# Mutating a nanobody against an ArsR/SmtB family regulator

The target was a metalloregulator ArsR/SmtB family transcription factor from Ligilactobacillus.

Target sequence: MTIELLQKDQERAKIFKALSEVKRIEIIRYLYQSKSVHSCGDIETSLNMSKSNRSYHLKILQEVNLINVERQGQFKIISINEQPFHEFLPGFLESL

Starting nanobody, numbered sequentially along the chain: QVQLQESGGGLVQPGGSLRLSCAASGSISSIKAYGWYRQTPGNQRELVATIISRNRTDYADSLKGRFTISRENAENTVYLQMNSLKPEDTAIYYCKYLEIRRYGGNEHYWGQGTQVTVSS

Computed backbone of the complex, before any changes:
């Protein structure tokens, strides 16, 4: 196994683990389908999630670079990062 | 390339008002958020106000009621209305633009700054 192949398979494994939860798939679908800027509060309201549950899932998605989190004042602005999906899971976002 | 140009700064007496503008130039088609920051000598930039695309605003606690951030519906200009100005508001004011990208991560853009001086 080449060093490059091992590194890609390690990244695939991290992404699969992050997506192995229905709630995190719901978050990704919501962000992918939306054209608006979203805060953490939007996710809580739109997906009926508690603050702690939302923070837990967003942290997991952020750690594997599937979302971007930007703080601006009191707002945490959440957006999808499409690059890893197109690189490692072609067609996945379009299937949602 | 997005470039930001602030205007509207200057010298004003205590109790006076100023309106800052920030105009963005370049090709912009992405979802975005705006902010105003200020900086005094020897200190880090501090947030003054922020606005995201759904008319959601936030202000530094000490500035509530005196400053108002707004944006034009046609989107390339953000404003800061500053009322009841005090000498401690003297600073360089910077606008900031956050561009949400579908690929390659989000982009941050800063203006060059405009000086606001509040002095009797």
């Amino acid at each position: 196994m080449t060093i490059e192949l091992l590194q890609k398979d390690q990244e695939r494994a991290k992404i699969f683990k992050a997506l192995s939860e229905v709630k995190r798939i719901e978050i990704i679908r919501y962000l992918y389908q939306s054209k608006s800027v979203h805060s953490c509060g939007d996710i809580e309201t739109s997906l009926n999630m508690s603050k702690s549950n939302r923070s837990y899932h967003l942290k997991i998605l952020q750690e594997v670079n599937l979302i971007n989190v930007e703080r601006q004042g009191q707002f945490k602005i959440i957006s999808i990062n499409e690059q890893p999906f197109h690189e490692f899971l072609p067609g996945f976002l379009e299937s949602l | 390339q997005v470039q930001l140009q602030e205007s509207g700064g200057g010298l004003v007496q205590p109790g006076g008002s100023l309106r800052l503008s920030c105009a963005a130039s370049g090709s912009i088609s992405s979802i975005k958020a705006y902010g105003w920051y200020r900086q005094t000598p020897g200190n880090q930039r501090e947030l003054v106000a922020t606005i995201i695309s759904r008319n959601r605003t936030d202000y530094a606690d000490s500035l509530k009621g005196r400053f108002t951030i707004s944006r034009e519906n046609a989107e390339n200009t953000v404003y800061l209305q500053m009322n009841s100005l005090k000498p401690e508001d003297t600073a360089i004011y910077y606008c900031k633009y956050l561009e949400i990208r579908r690929y390659g991560g989000n982009e941050h853009y800063w203006g060059q700054g405009t000086q606001v001086t509040v002095s009797s």

All structures and outcomes here are a model's predictions, plausible but untested by experiment.

## CDR2 and CDR3 around the target's Glu70 to Phe75

The CDR2 mutation Thr57Val left predicted affinity about where it was. Threonine and the similarly sized valine both just grazed the target's Phe75, so the hydroxyl apparently mattered little. The starting design remained the current lead.

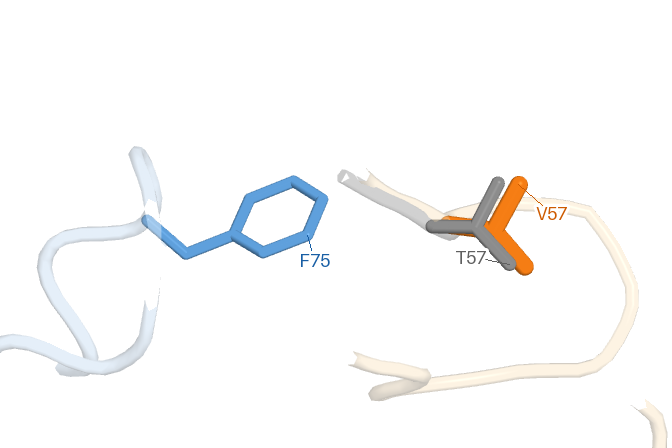
Thr57Val beside the target's Phe75, with the old side chain in gray, the new one in orange and target residues in blue. Each close-up shows one of several predicted models, with close polar atoms joined by dashes; a bond that most other predictions lack is treated as absent in the text.

After Leu98Lys in CDR3, the modelled interface was far less stable. Leucine had rested against the target's Glu70. Lysine might seem a natural partner for that acid, but the mutant could not be placed reliably on the target, suggesting that leucine's nonpolar bulk was worth more than a possible salt bridge.

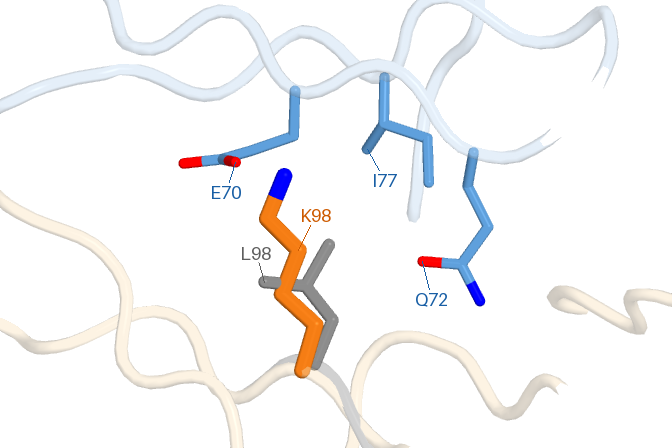
Leu98Lys overlaid on the earlier pose, with the target's Glu70, Gln72 and Ile77.

According to the model, Asp58His/Arg102Ile greatly decreased binding. In CDR2, Asp58 had hydrogen-bonded to the target's Gln74 backbone and leaned on Gln74 and Phe75. In CDR3, Arg102 had held the target's Glu82 through packing, a salt bridge and a backbone-to-backbone hydrogen bond. The mutant's geometry was uncertain, and this pair alone could not divide the blame.

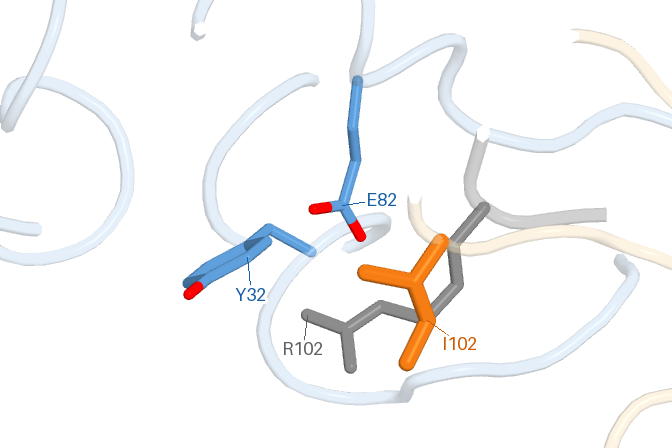
Arg102Ile with the target's Tyr32 and Glu82.

Between the current lead and the CDR2 mutant Thr50His, the better predicted binder was the lead, by far. Threonine had hydrogen-bonded to the target's Gln72 while fitting against both Gln72 and Phe75. No dependable complex emerged with histidine, whose ring may be too large for that space.

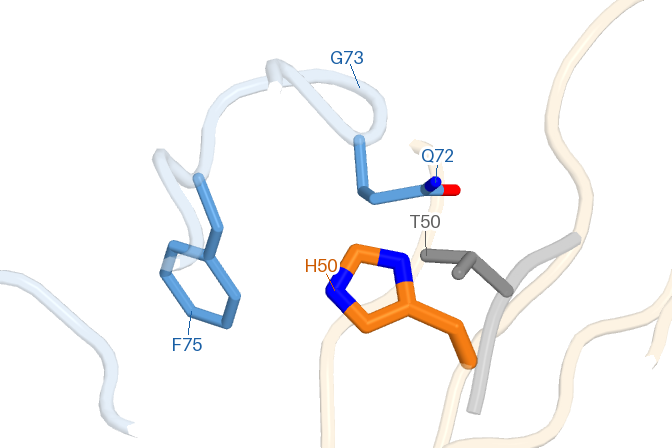
Thr50His with the target's Gln72, Gly73 and Phe75.

For Asp58His alone, the affinity forecast was a decline from the current lead. Histidine's placement was unresolved, but it may be a poor substitute for a carboxylate at the target's Gln74 backbone. The earlier double mutant had fared worse still, implying that Arg102Ile added a cost of its own.

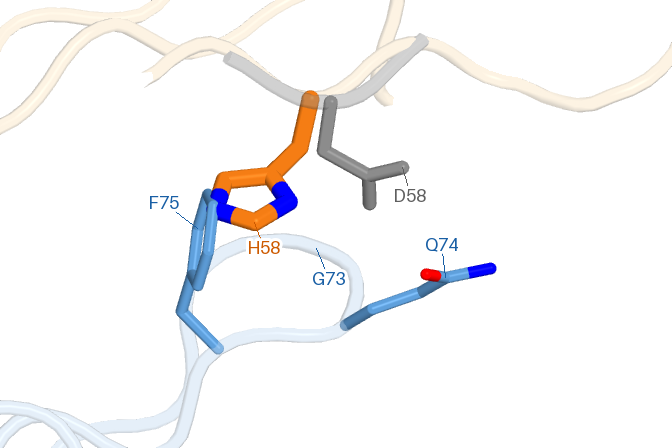
Asp58His overlaid on the earlier pose, with the target's Gly73, Gln74 and Phe75.

## The three loops across the target's strands and helices

With Arg101Tyr in CDR3, affinity was expected to fall. Arginine had only brushed the target's Ile80, and the mutant gave no trustworthy structure, so the contacts did not explain the loss.

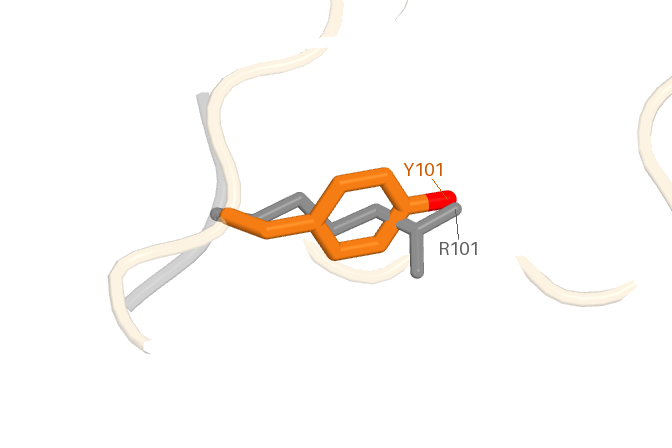
Arg101Tyr, with no target residue near enough to draw.

The CDR2 pair Ser53Tyr/Asp58Lys made for a less stable predicted interface. Ser53 had lacked a consistent partner, whereas lysine reversed the charge of the residue bonded to the target's Gln74 backbone. Losing that bond was a plausible cause, though the binding mode was unclear and the tyrosine could have contributed.

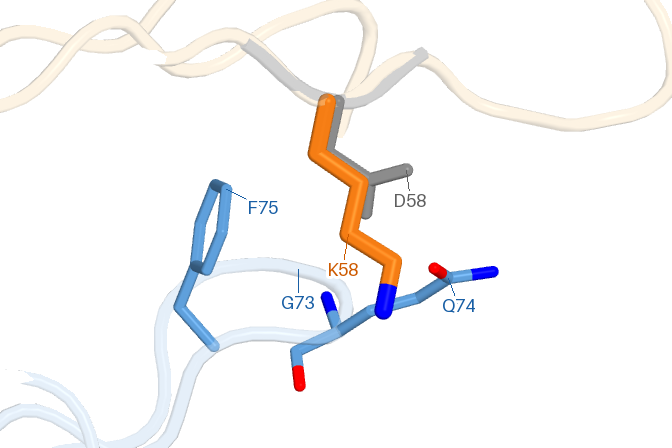
Asp58Lys overlaid on the earlier pose, with the target's Gly73, Gln74 and Phe75.

In the model, Ala33Glu in CDR1 sharply weakened binding. Alanine had sat just within reach of the target's Gln72 and Ile77. The mutant found no convincing fit, perhaps because a long, charged side chain is costly to bury beside an isoleucine.

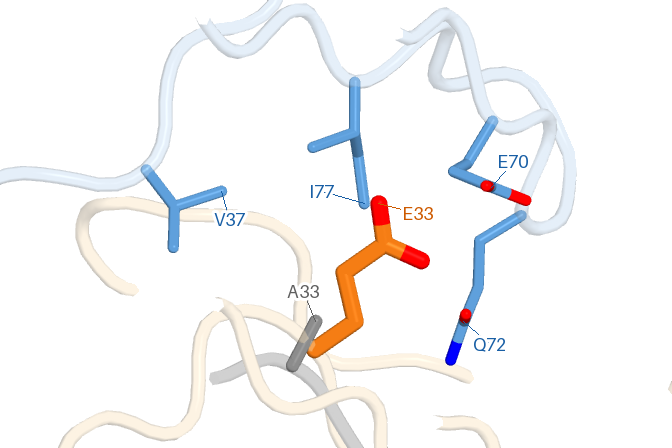
Ala33Glu overlaid on the earlier pose, with the target's Val37, Glu70, Gln72 and Ile77.

Set against Ile31Asn/Arg102Tyr, the current lead was predicted to bind far better. Ile31 in CDR1 had nestled against the target's Lys35 and Val37. Asparagine made that position polar, while tyrosine removed the charge paired with the target's Glu82. Either could have hurt, and the new contacts could not be established.

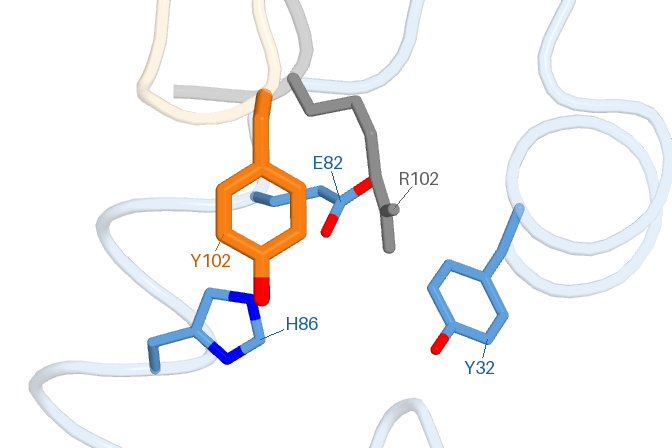
Arg102Tyr with the target's Tyr32, Glu82 and His86.

Arg56Ile/Gly105Leu registered a drop in computed affinity. Arg56 in CDR2 had made a hydrogen bond to the target's Ser39, a salt bridge to Asp42 and contact with Phe75, while Gly105 in CDR3 had merely skimmed the target's Asn68. Isoleucine cannot make those polar interactions, but leucine might also have crowded its loop. The mutant's structure was too uncertain to tell.

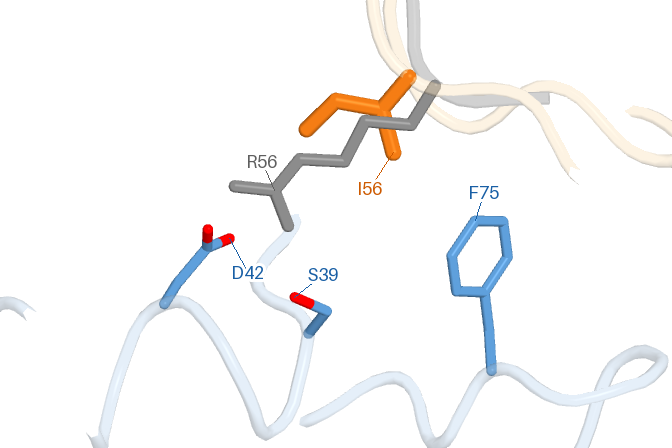
Arg56Ile with the target's Ser39, Asp42 and Phe75.

With Leu98Asn, affinity was expected to fall steeply. Leucine's packing against the target's Glu70 gave way to an ill-defined complex. Both a charged and a neutral polar replacement had now fared badly, pointing to a need for leucine's shape or hydrophobicity.

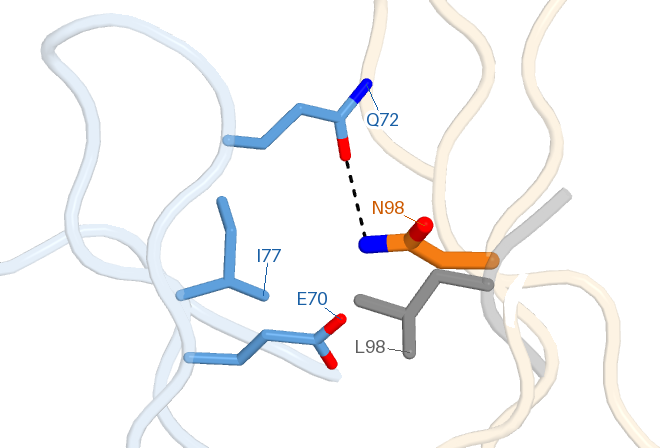
Leu98Asn with the target's Glu70, Gln72 and Ile77.

## CDR1 and CDR3 near the target's Val37 and His86

After Ile31Arg, the modelled interface was about as stable as before. Arginine stayed against the target's Lys35 but let go of Val37. New hydrogen bonds, from the binder's Ser30 to the target's Lys35 backbone and from the binder's Asn106 to the target's Glu70, may have compensated. The mutation was not kept.

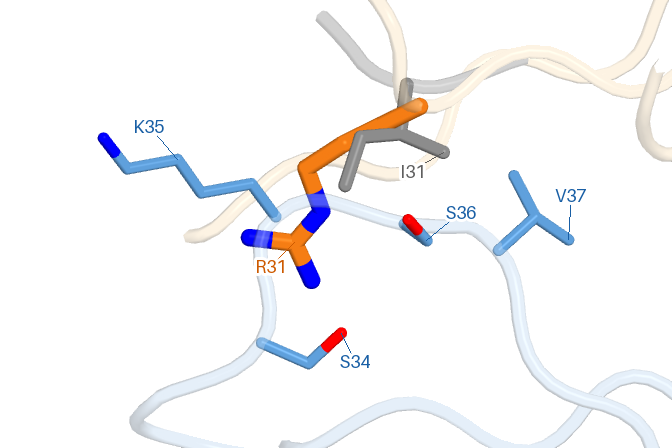
Ile31Arg with the target's Ser34, Lys35, Ser36 and Val37.

The model indicated that Lys96Arg/Ile100Thr, both in CDR3, greatly reduced binding. Lys96 had made only glancing contact with the target's Gln72, as had Ile100 with its Val37, Ile77 and Ser79. With the mutant's position unresolved, these light contacts did not account for so large a loss.

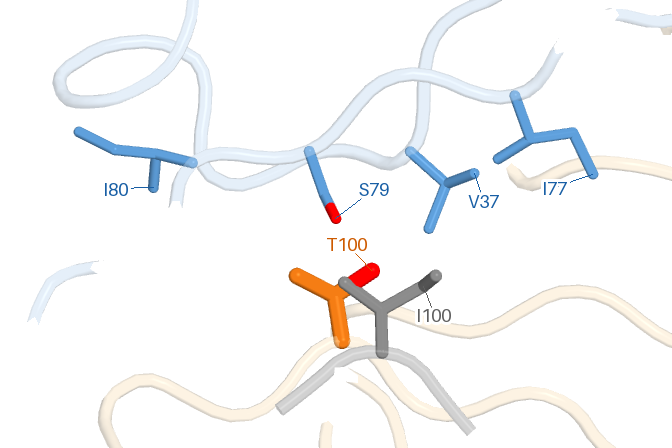
Ile100Thr with the target's Val37, Ile77, Ser79 and Ile80.

Of the current lead and Lys32Asn/Tyr103Trp, the stronger predicted binder was the mutant, which became the new lead. In CDR1, Asn32 grazed the target's Val37 just as lysine had. In CDR3, tryptophan gave up tyrosine's hydrogen bond to the target's His86 but covered Gln83 as well as Glu82 and His86. The broader ring may suit this helical surface, although neither mutation was tested alone.

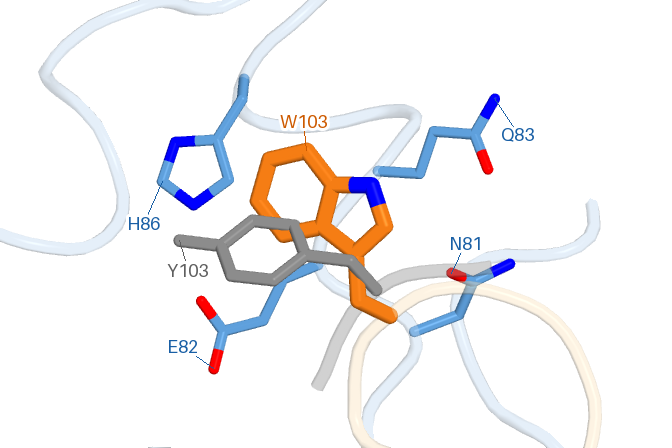
Tyr103Trp with the target's Asn81, Glu82, Gln83 and His86.

For Ile31Leu, the affinity forecast was an improvement, and the mutation was carried forward. Packing moved from the target's Lys35 and Val37 to Ser36. The binder's Gly104 also gained a backbone hydrogen bond to the target's Asn81, and the binder's Arg56 settled back against Phe75. Leucine's different branching may have let the loops seat better.

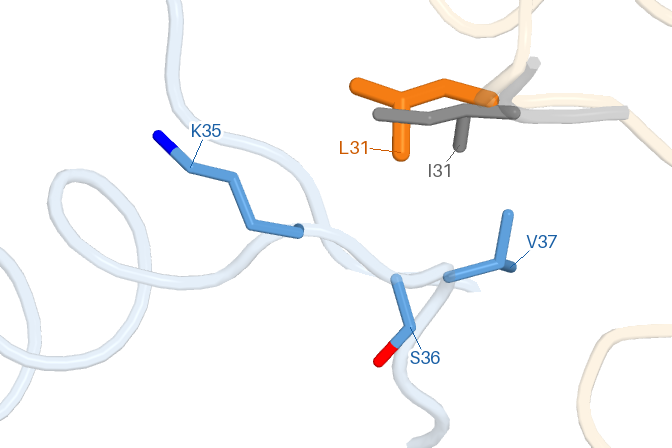
Ile31Leu with the target's Lys35, Ser36 and Val37.

## Along the target's Asn68 to Ile77 hairpin

When Asp58His was made in this lead, affinity was expected to drop heavily. Histidine still lay against the target's Phe75 but lost aspartate's packing and hydrogen bonds with Gln74. The target's Gln72 also lost its bond to the binder's Tyr34 backbone and its packing with Thr50, while the binder's Arg56 lost a bond to the target's Val37 backbone. Fresh packing against the target's His38, Asp42 and Glu70 apparently could not compensate, suggesting that aspartate anchored a wider network.

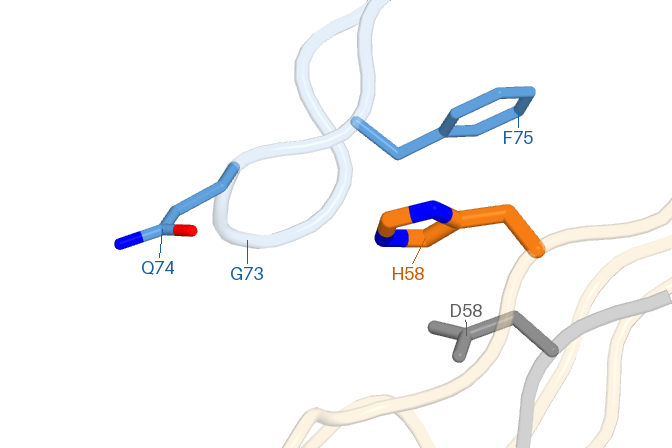
Asp58His with the target's Gly73, Gln74 and Phe75.

Ala33Val gave a more stable predicted interface and joined the current lead. Valine retained alanine's faint contacts with the target's Gln72 and Ile77 and just reached Val37. Given the glutamate result, this space probably favored a modest amount of nonpolar bulk.

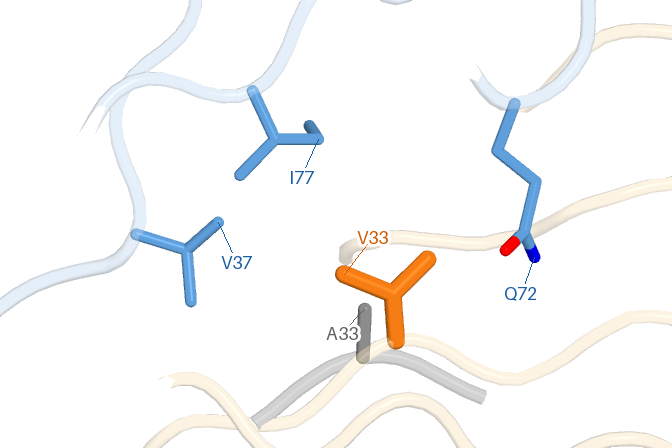
Ala33Val with the target's Val37, Gln72 and Ile77.

According to the model, Gly105Pro increased binding, and it too was kept. Like glycine, proline hardly touched the target's Asn68. Elsewhere, the binder's Arg102 gained a hydrogen bond to the backbone of the target's Leu31, and the binder's Asn106 gained one to Glu70. The binder's Ile52 and Ile100 eased off the target's Ile77, and Arg102 lost its packing against Glu82. Proline restricts the backbone, so it may have held CDR3 in a favorable shape.

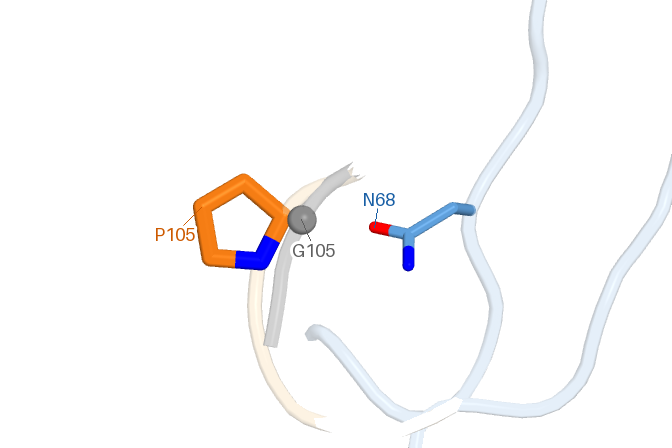
Gly105Pro with the target's Asn68.

## The whole interface

The best design carried Ile31Leu/Lys32Asn/Ala33Val/Tyr103Trp/Gly105Pro. It had a confidently modelled interface and was predicted to bind far better than the starting nanobody.

Final sequence: QVQLQESGGGLVQPGGSLRLSCAASGSISSLNVYGWYRQTPGNQRELVATIISRNRTDYADSLKGRFTISRENAENTVYLQMNSLKPEDTAIYYCKYLEIRRWGPNEHYWGQGTQVTVSS

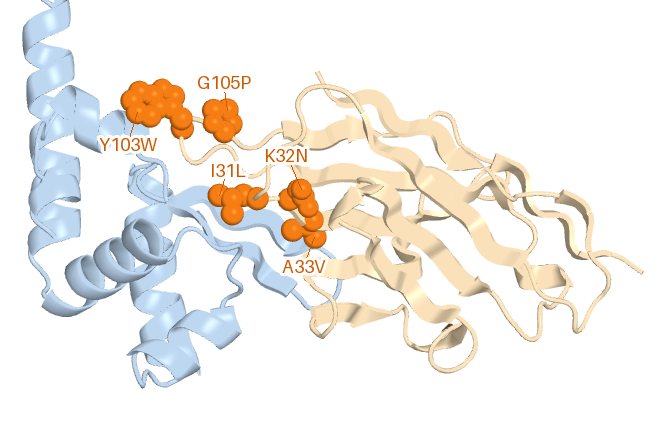
The final complex, with the target in pale blue, the binder in pale orange and the side chains changed from the start as orange spheres.

The predictions favored a binder that met the target's Gln72 to Phe75 turn with short hydrogen-bonding side chains, Thr50 and Asp58, and laid nonpolar Leu98 against the target's Glu70. Arginines at binder positions 56 and 102 paired with the target's Asp42 and Glu82, though each was only mutated alongside another residue.

Around those anchors, the model preferred leucine at binder position 31, a small hydrophobic valine at 33 and a rigid proline at 105, along with a broad tryptophan at 103 in company with Asn32. It disfavored histidine at 50 or 58, polar or charged replacements at 98, glutamate at 33, tyrosine at 101 and the Lys96Arg/Ile100Thr pair.